Designing a nanobody against Peptidase M15 from Actinomycetes

The target is Peptidase M15 from Actinomycetes; the sequence used may be one domain of it.

Target sequence: MAGDQFLNATLEVKRKFIRRKAGEMGLTVTSEYRNDPNSFHGKNRAIDVAGAPAAMARFFRAFEPLAREKKGVRELFYDPVGAWDNFQRIPPVGGHSDHVHIAFDPPPTSS

Starting nanobody, numbered sequentially like the target: QVQLQESGGGLVQAGGSLRLSCAASGSLDGVRAMGWYRQAPGKQRELVAAILSDGRTDYANSVKGRFTISRDNAANTVYLQMNSLKPEDTAVYYCNVYKRVREYLSKLYWGQGTQVTVSS

Modelled complex:
């Protein structure tokens, strides 16, 4: 899915795409919604995936352009490889050594 | 704003133990993770241990089974219990807080560090 297609997709289309990419890489979805008001999982706008370290790294790198280029990926965390928050690279945030965390935005409103 | 102050570092013989403390002040609403990082001379800062807002903990492979992170919410303090210390654990240890400050903005906060030196 091209970056603008992802950016403009509904939240459910984004979830389906993320789940599909995870499956293609042999990863398992381990979390979506959680009752956590300080996390995008609490807004049902985040997905955690887990599997082999090489597959998790590949998943992280596949979504990295969307985080860097402001194309709908708000957070992207995998401690061994890196972290992106609010379209900027940050140090690894901890707690993400055994999974990749991806948070995503609703499509922008047209005006 | 969050301010962090580490304490508990020092010199210890291999096999010994230390307990690091990190006192946090300022607003702690929106904390997503707290953790300990370390930096040895000539090396990059690395994550040692983290505790997430949901209570999960995570550790670097090199410290699993020897180090324990914990949090005392009443005292706004995070601890790192370091057992079975090795010379390769020698580093400056930094406390870190990652918290949401606005709906779409989180910030990292760092302490100034505390030196841990493990002699052989």
């Amino acid at each position: 899915m091209a970056g603008d297609q992802f950016l403009n997709a509904t939240l459910e289309v984004k979830r389906k795409f993320i789940r599909r990419k995870a499956g293609e890489m042999g990863l398992t979805v381990t979390s979506e919604y959680r009752n956590d008001p300080n996390s995008f999982h609490g807004k049902n706008r985040a997905i955690d995936v887990a599997g082999a370290p090489a597959a998790m790294a590949r998943f992280f790198r596949a979504f990295e352009p969307l985080a860097r280029e402001k194309k709908g990926v708000r957070e992207l965390f995998y401690d061994p490889v890196g972290a992106w928050d609010n379209f900027q690279r940050i140090p690894p945030v901890g707690g993400h050594s055994d999974h990749v965390h991806i948070a995503f935005d609703p499509p922008p409103t047209s005006s | 704003q969050v301010q962090l102050q580490e304490s508990g570092g020092g010199l210890v013989q291999a096999g010994g133990s230390l307990r690091l403390s990190c006192a946090a002040s300022g607003s702690l609403d929106g904390v997503r993770a707290m953790g300990w990082y370390r930096q040895a001379p000539g090396k990059q800062r690395e994550l040692v241990a983290a505790i997430l807002s949901d209570g999960r903990t995570d550790y670097a492979n090199s410290v699993k089974g020897r180090f324990t992170i914990s949090r005392d919410n009443a005292a706004n303090t995070v601890y790192l219990q370091m057992n079975s210390l090795k010379p390769e654990d020698t580093a400056v240890y930094y406390c870190n807080v990652y918290k949401r400050v606005r709906e779409y903005l989180s910030k990292l906060y760092w302490g100034q560090g505390t030196q841990v030196t493990v002699s052989s």

Every structure and outcome described here was computed; none of it was measured in an assay.

The first mutant carried L108M, a replacement late in CDR3. In the starting design, the binder's L108 packed against the target's P91. The change was expected to enhance affinity by a large margin, and L108M was carried forward into the new parent. M108 now packed on I90 and V93 as well as P91. Elsewhere, the binder's L105 gained packing on the target's N86, while D58 lost a hydrogen bond to S97. A likely reason is that methionine's long, flexible, apolar side chain could cover more of this greasy patch.

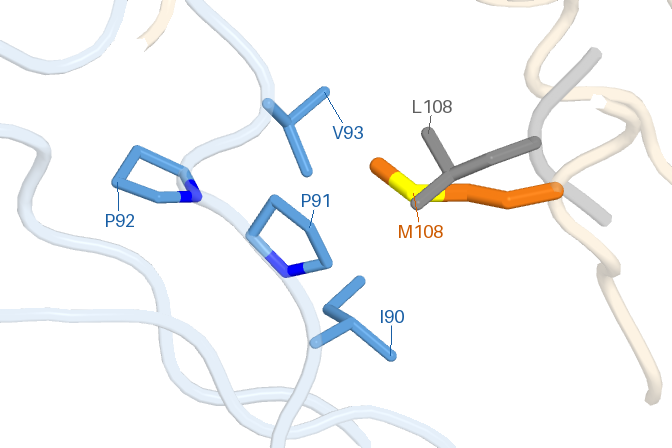
Close-up of L108M, with the old side chain in gray, the new one in orange and the target's I90, P91, P92 and V93 in blue. Throughout, dashed lines are the polar contacts of just the one model drawn; the text follows the consensus of the predictions, so the two can differ.

Next came R32Q, in CDR1. The parent's R32 formed a salt bridge with the target's E75. This mutant ranked lower, so the parent stayed as it was. Q32 made a hydrogen bond to the backbone of N38, but the salt bridge was gone. Glutamine is polar but uncharged, so it probably could not make up for the lost attraction to E75, even though A50 and D58 gained contacts elsewhere.

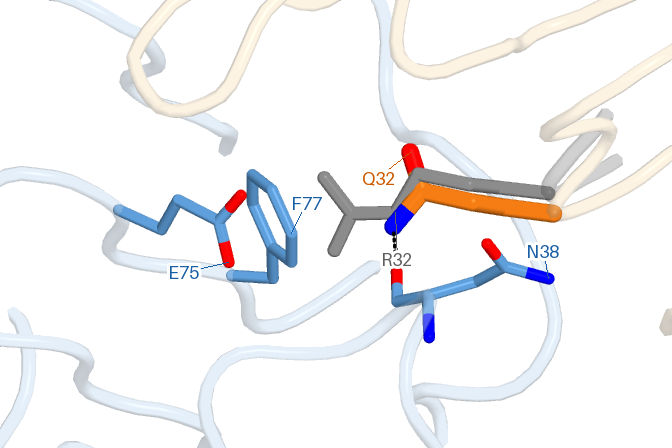
Close-up of R32Q, with the target's N38, E75 and F77.

The same position was then given another basic residue, R32K. Again the side chain being replaced was the arginine paired with E75. Predicted affinity was lower, and the parent was kept. K32 still formed the salt bridge with E75, so the loss of charge cannot be the explanation here. Arginine's larger head group offers more hydrogen-bonding capacity than lysine's, which may matter, but the listed contacts did not settle the point.

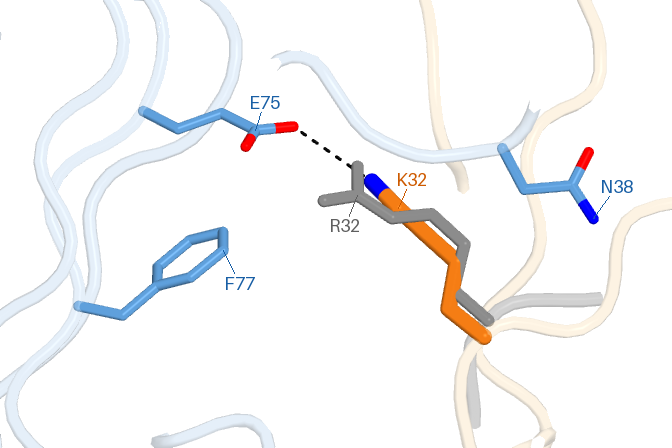
Close-up of R32K, with the target's N38, E75 and F77.

Y104D changed an aromatic residue in CDR3 to an acidic one. Y104 had packed on the target's F40, K43 and R45. The modelled interface improved, and Y104D joined L108M in the new parent. D104 kept its packing on F40 and formed salt bridges with K43 and R45, although it also sat near the target's D105, a like charge. The likely gain was a negative charge placed beside two positive ones, apparently enough to outweigh that repulsion.

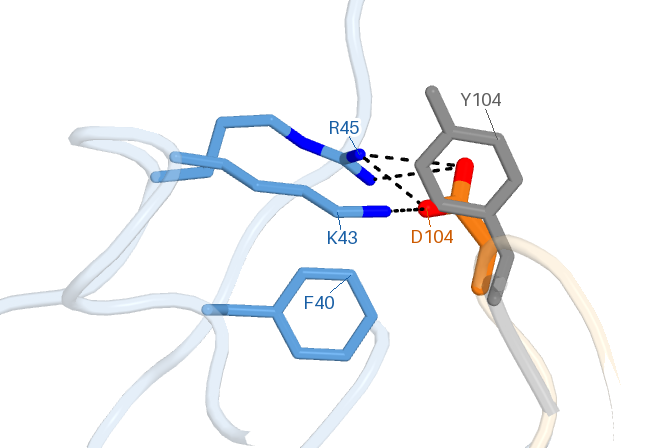
Close-up of Y104D, with the target's F40, K43 and R45.

A mutant with four replacements followed: A50S/L52Y/R56I in CDR2 and L105I in CDR3. In the parent, A50 lightly touched the target's V93, L52 touched G94 and G95, and R56 touched G95, while L105 packed on N86. The combination was predicted to destabilize the complex severely, and it was not carried forward. The model gave no reliable placement for this mutant, so no new contacts can be read from it. Nor can the loss be assigned to any one of the four replacements.

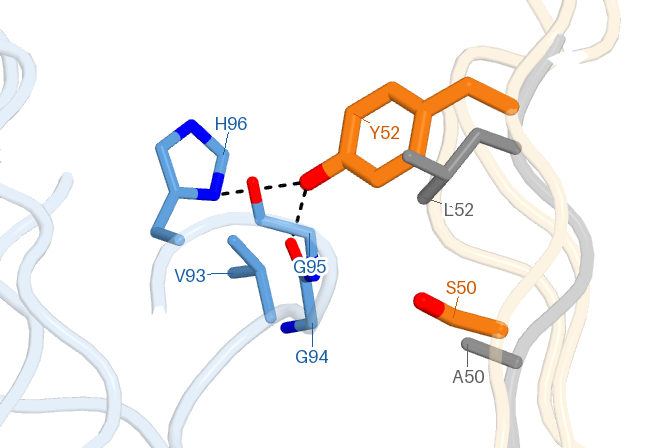
Close-up of L52Y and A50S, with the target's V93, G94, G95 and H96.

R32H returned to CDR1. The arginine it replaced held both a hydrogen bond to the backbone of N38 and the salt bridge with E75. Predicted affinity was much lower, and the parent remained in place. The binder settled in a different pose, in which H32 made a hydrogen bond to the backbone of P92 and packed on V93. Histidine is shorter than arginine and often neutral, so it was probably a poor partner for E75.

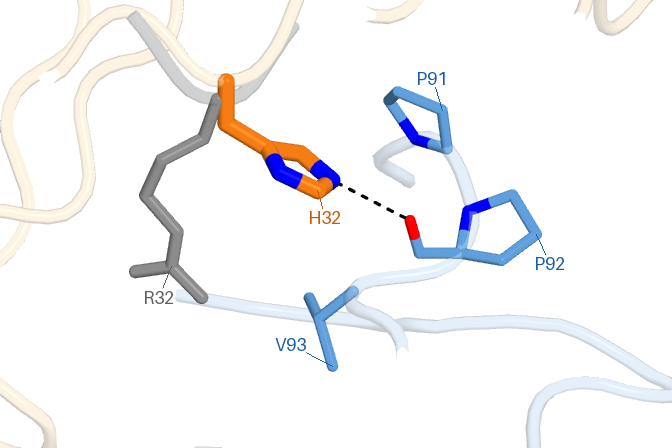
Close-up of R32H, with the old binder laid onto the new pose and the target's P91, P92 and V93.

Another group of four was A33S in CDR1, T57L in CDR2 and R102G/L105K in CDR3. A33 brushed the target's V93, L105 packed on N86, and T57 and R102 had no steady target contact. Together these replacements were predicted to stabilize the complex, and all four entered the new parent. S33 and K105 kept the contacts of their predecessors, and L57 and G102 still had none. E103 exchanged its salt bridge with K43 for a hydrogen bond from its own backbone to that residue, while D58 lost packing on G95 and R100 lost a hydrogen bond to N38. These contacts do not explain the gain, and no single replacement can be credited with it.

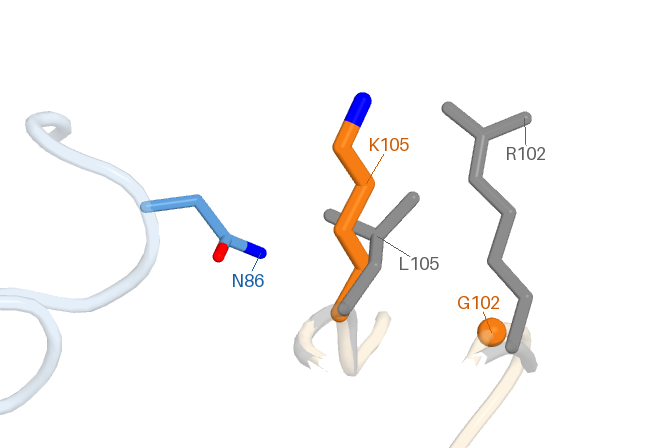
Close-up of L105K and R102G, with the target's N86.

G30N, in CDR1, replaced a glycine that only grazed the target's N38. The mutant ranked level with the parent, which was retained. N30 touched N38 just as lightly. Nearby, R100 gained a hydrogen bond to the backbone of N38 and packing on that residue, but it also came close to K43, another positive charge. These opposing effects may have cancelled out.

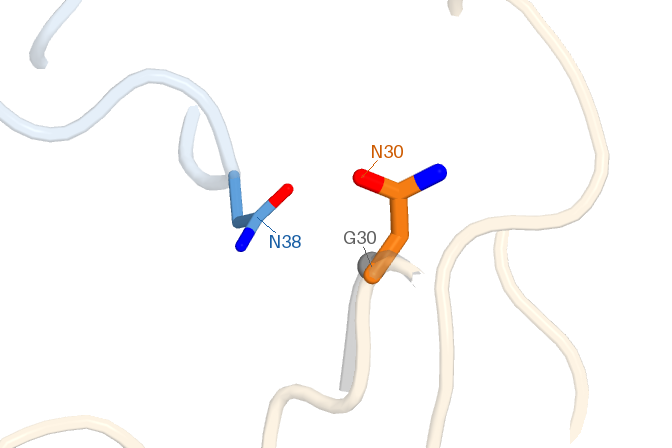
Close-up of G30N, with the target's N38.

The mutant R32V/S33G/R56H/S106A spread its replacements over all three CDRs. In the parent, R32 bonded to the backbone of N38 and paired with E75; S33 and R56 lightly touched V93 and G95; and the backbone of S106 made a hydrogen bond to N86. The modelled interface deteriorated badly, and none of the four was kept. The binder could not be placed with confidence, so its contacts are unknown. Valine cannot form a salt bridge with E75, which may have contributed, but the replacements were not tested separately.

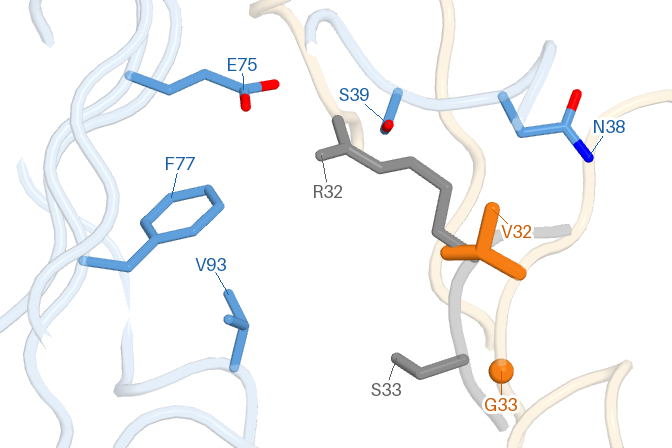
Close-up of R32V and S33G, with the mutant laid onto the earlier design's pose and the target's N38, S39, E75, F77 and V93.

Y98V altered a CDR3 tyrosine that packed on the target's F77, D85 and V93 and also made a hydrogen bond to D85. The replacement was expected to reduce affinity drastically, and the parent stood. The pose shifted, and V98 had no steady contact with the target. Valine is much smaller than tyrosine and has neither an aromatic ring nor a hydroxyl, so it probably could not fill the same role.

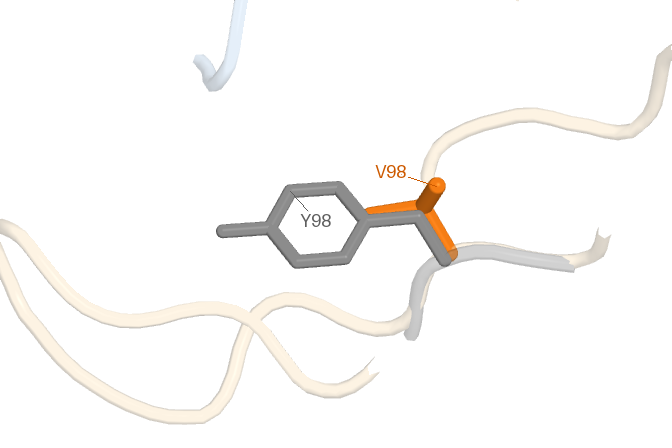
Close-up of Y98V, with the old binder laid onto the new pose and no target residue close enough to be drawn.

D104Y put the starting design's tyrosine back into the current parent. The aspartate being removed packed on F40 and formed salt bridges with K43 and R45, with the target's D105 nearby. The mutant ranked lower, and D104 was kept. Y104 packed on F40, K43 and R45, E103 regained its salt bridge with K43, and R100 gained a hydrogen bond to N38. Those gains evidently did not compensate, in line with the inference that a negative charge at 104 suits this basic patch.

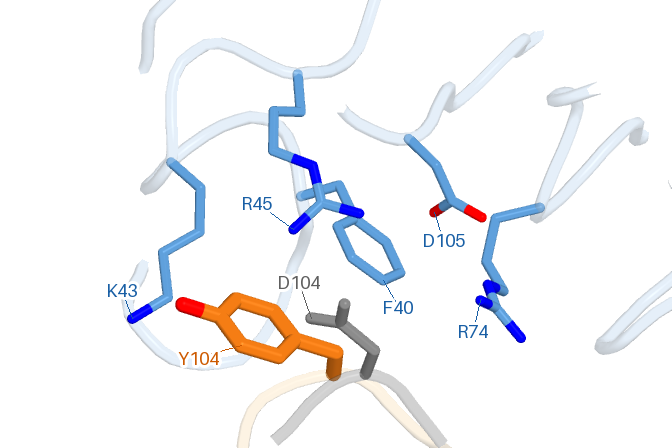
Close-up of D104Y, with the target's F40, K43, R45, R74 and D105.

R100K exchanged one basic CDR3 residue for another. R100 had only light contact with the target's P37 and N38. Predicted affinity was essentially unchanged, and the parent was retained. K100 made a hydrogen bond to the backbone of P37 and packed on N38. Since both side chains carry a positive charge, the change was a mild one, and the extra contacts brought no predicted benefit.

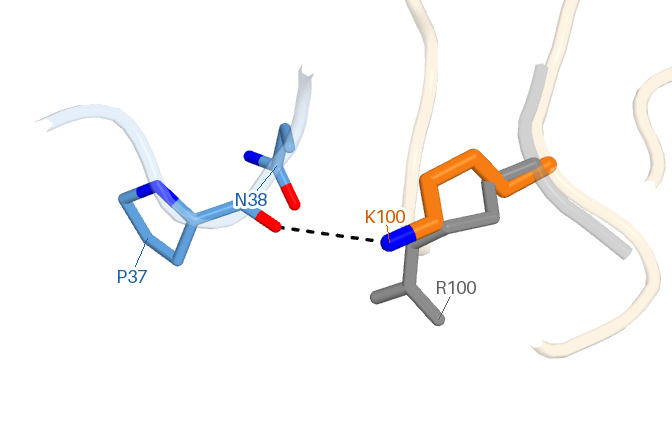
Close-up of R100K, with the target's P37 and N38.

K105V tested the CDR3 position where lysine packed on the target's N86. This mutant, too, was predicted to bind about as well as the parent, which was not replaced. V105 touched N86 only lightly. The contact therefore seemed to matter little, and a positive charge did not appear to be needed there.

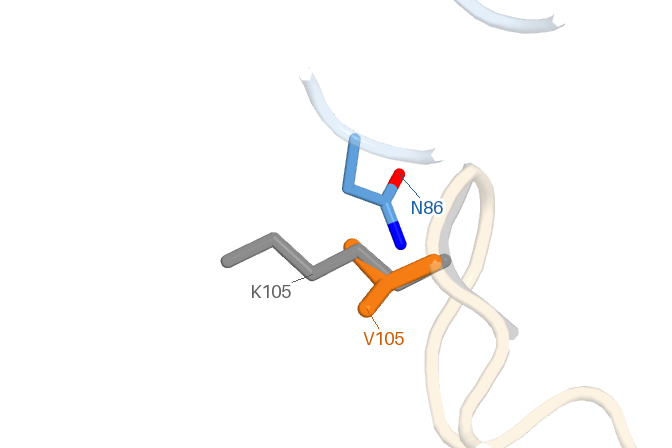
Close-up of K105V, with the target's N86.

R32K/S53Y/D58F/D104G changed all three CDRs at once. R32 and D104 made the charged contacts already described; S53 lightly touched D36; and D58 made a hydrogen bond to the backbone of G95 while lying near D79, a like charge. The complex was predicted to be strongly destabilized, and the parent survived. K32 kept the salt bridge with E75 but not the hydrogen bond to N38. Y53 packed on D36 and hydrogen-bonded to it, and F58 packed on G94 and G95, but G104 only brushed F40, R74 and N86. Glycine has no side chain to pair with K43 and R45, a plausible part of the loss, though the shares cannot be separated.

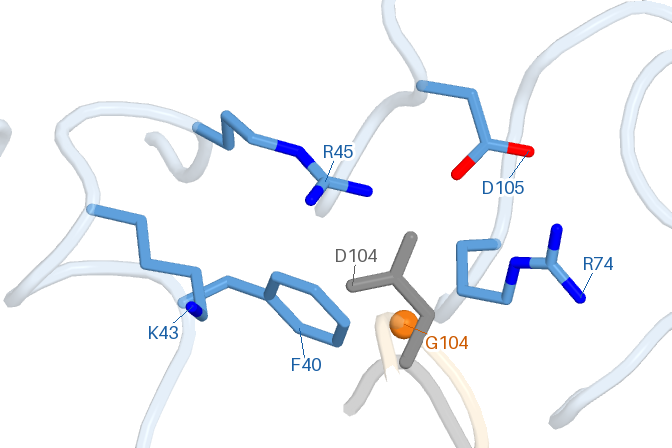
Close-up of D104G, with the target's F40, K43, R45, R74 and D105.

The mutant V31A/R56Y/K105F/S106R again touched all three CDRs. V31 and R56 made light contacts with N38 and G95, K105 packed on N86, and the backbone of S106 made a hydrogen bond to N86. Predicted affinity was far lower, and nothing was carried forward. With no dependable pose, the new contacts cannot be described, and the cause cannot be traced to one position.

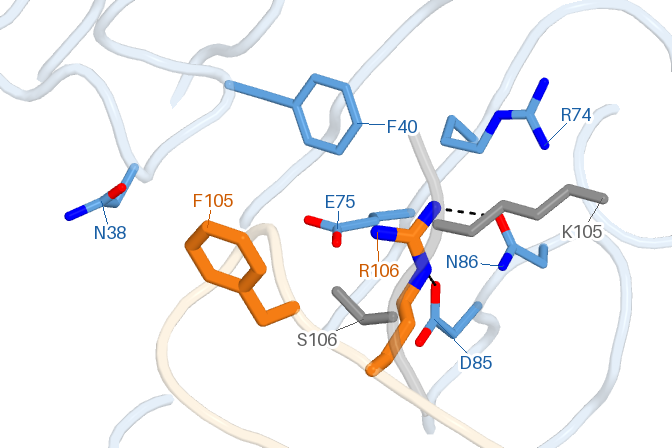
Close-up of S106R and K105F, with the target's N38, F40, R74, E75, D85 and N86.

M108L restored the starting leucine at position 108, where methionine packed on the target's I90, P91 and V93. The mutant was predicted to bind less well, and M108 stayed. L108 packed on I90 alone. The narrower apolar contact is the likely reason, matching what was seen when methionine was first introduced.

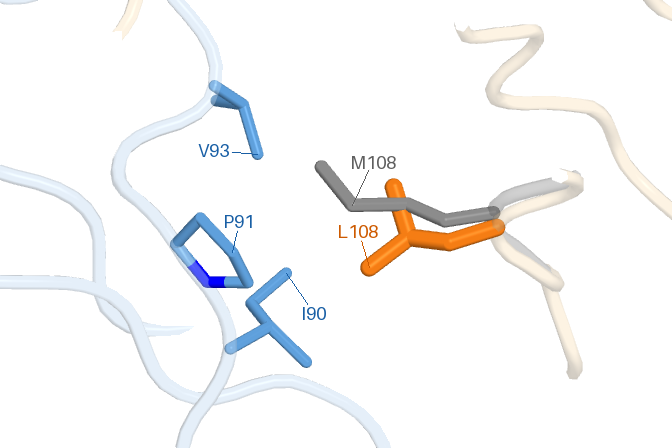
Close-up of M108L, with the target's I90, P91 and V93.

The best design overall was therefore the parent carrying L108M, Y104D and A33S/T57L/R102G/L105K, which ranked far above the starting nanobody.

Final sequence: QVQLQESGGGLVQAGGSLRLSCAASGSLDGVRSMGWYRQAPGKQRELVAAILSDGRLDYANSVKGRFTISRDNAANTVYLQMNSLKPEDTAVYYCNVYKRVGEDKSKMYWGQGTQVTVSS

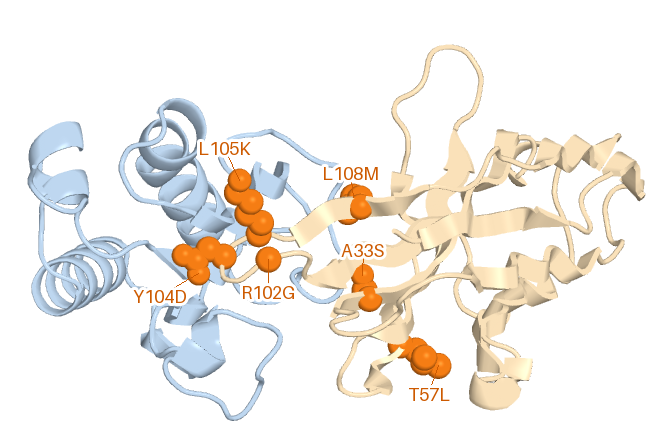
The whole final complex, with the target in pale blue, the binder in pale orange and the side chains that differ from the start as orange spheres.

Taken together, the predictions favor a binder that matches charge at two places and fills an apolar patch between them. Position 32 favors arginine, facing E75 and N38: glutamine, lysine and histidine all ranked lower when tried alone, so positive charge by itself was not enough. Position 104 favors aspartate over tyrosine, beside K43 and R45. Position 98 favors tyrosine over the much smaller valine, against F77, V93 and D85; other aromatic residues were not tried. Position 108 favors methionine over leucine, across I90, P91 and V93.

Other positions appear more forgiving. Asparagine at 30, lysine at 100 and valine at 105 each made little difference alone. The backbone hydrogen bonds from E103 to K43 and from S106 to N86 are features of the final model, but their importance was not isolated. The predictions advise against giving up the charges at 32 and 104 or the bulk at 98. They also suggest caution with grouped changes across the CDRs: most of those tried fared much worse, without showing which replacement was to blame.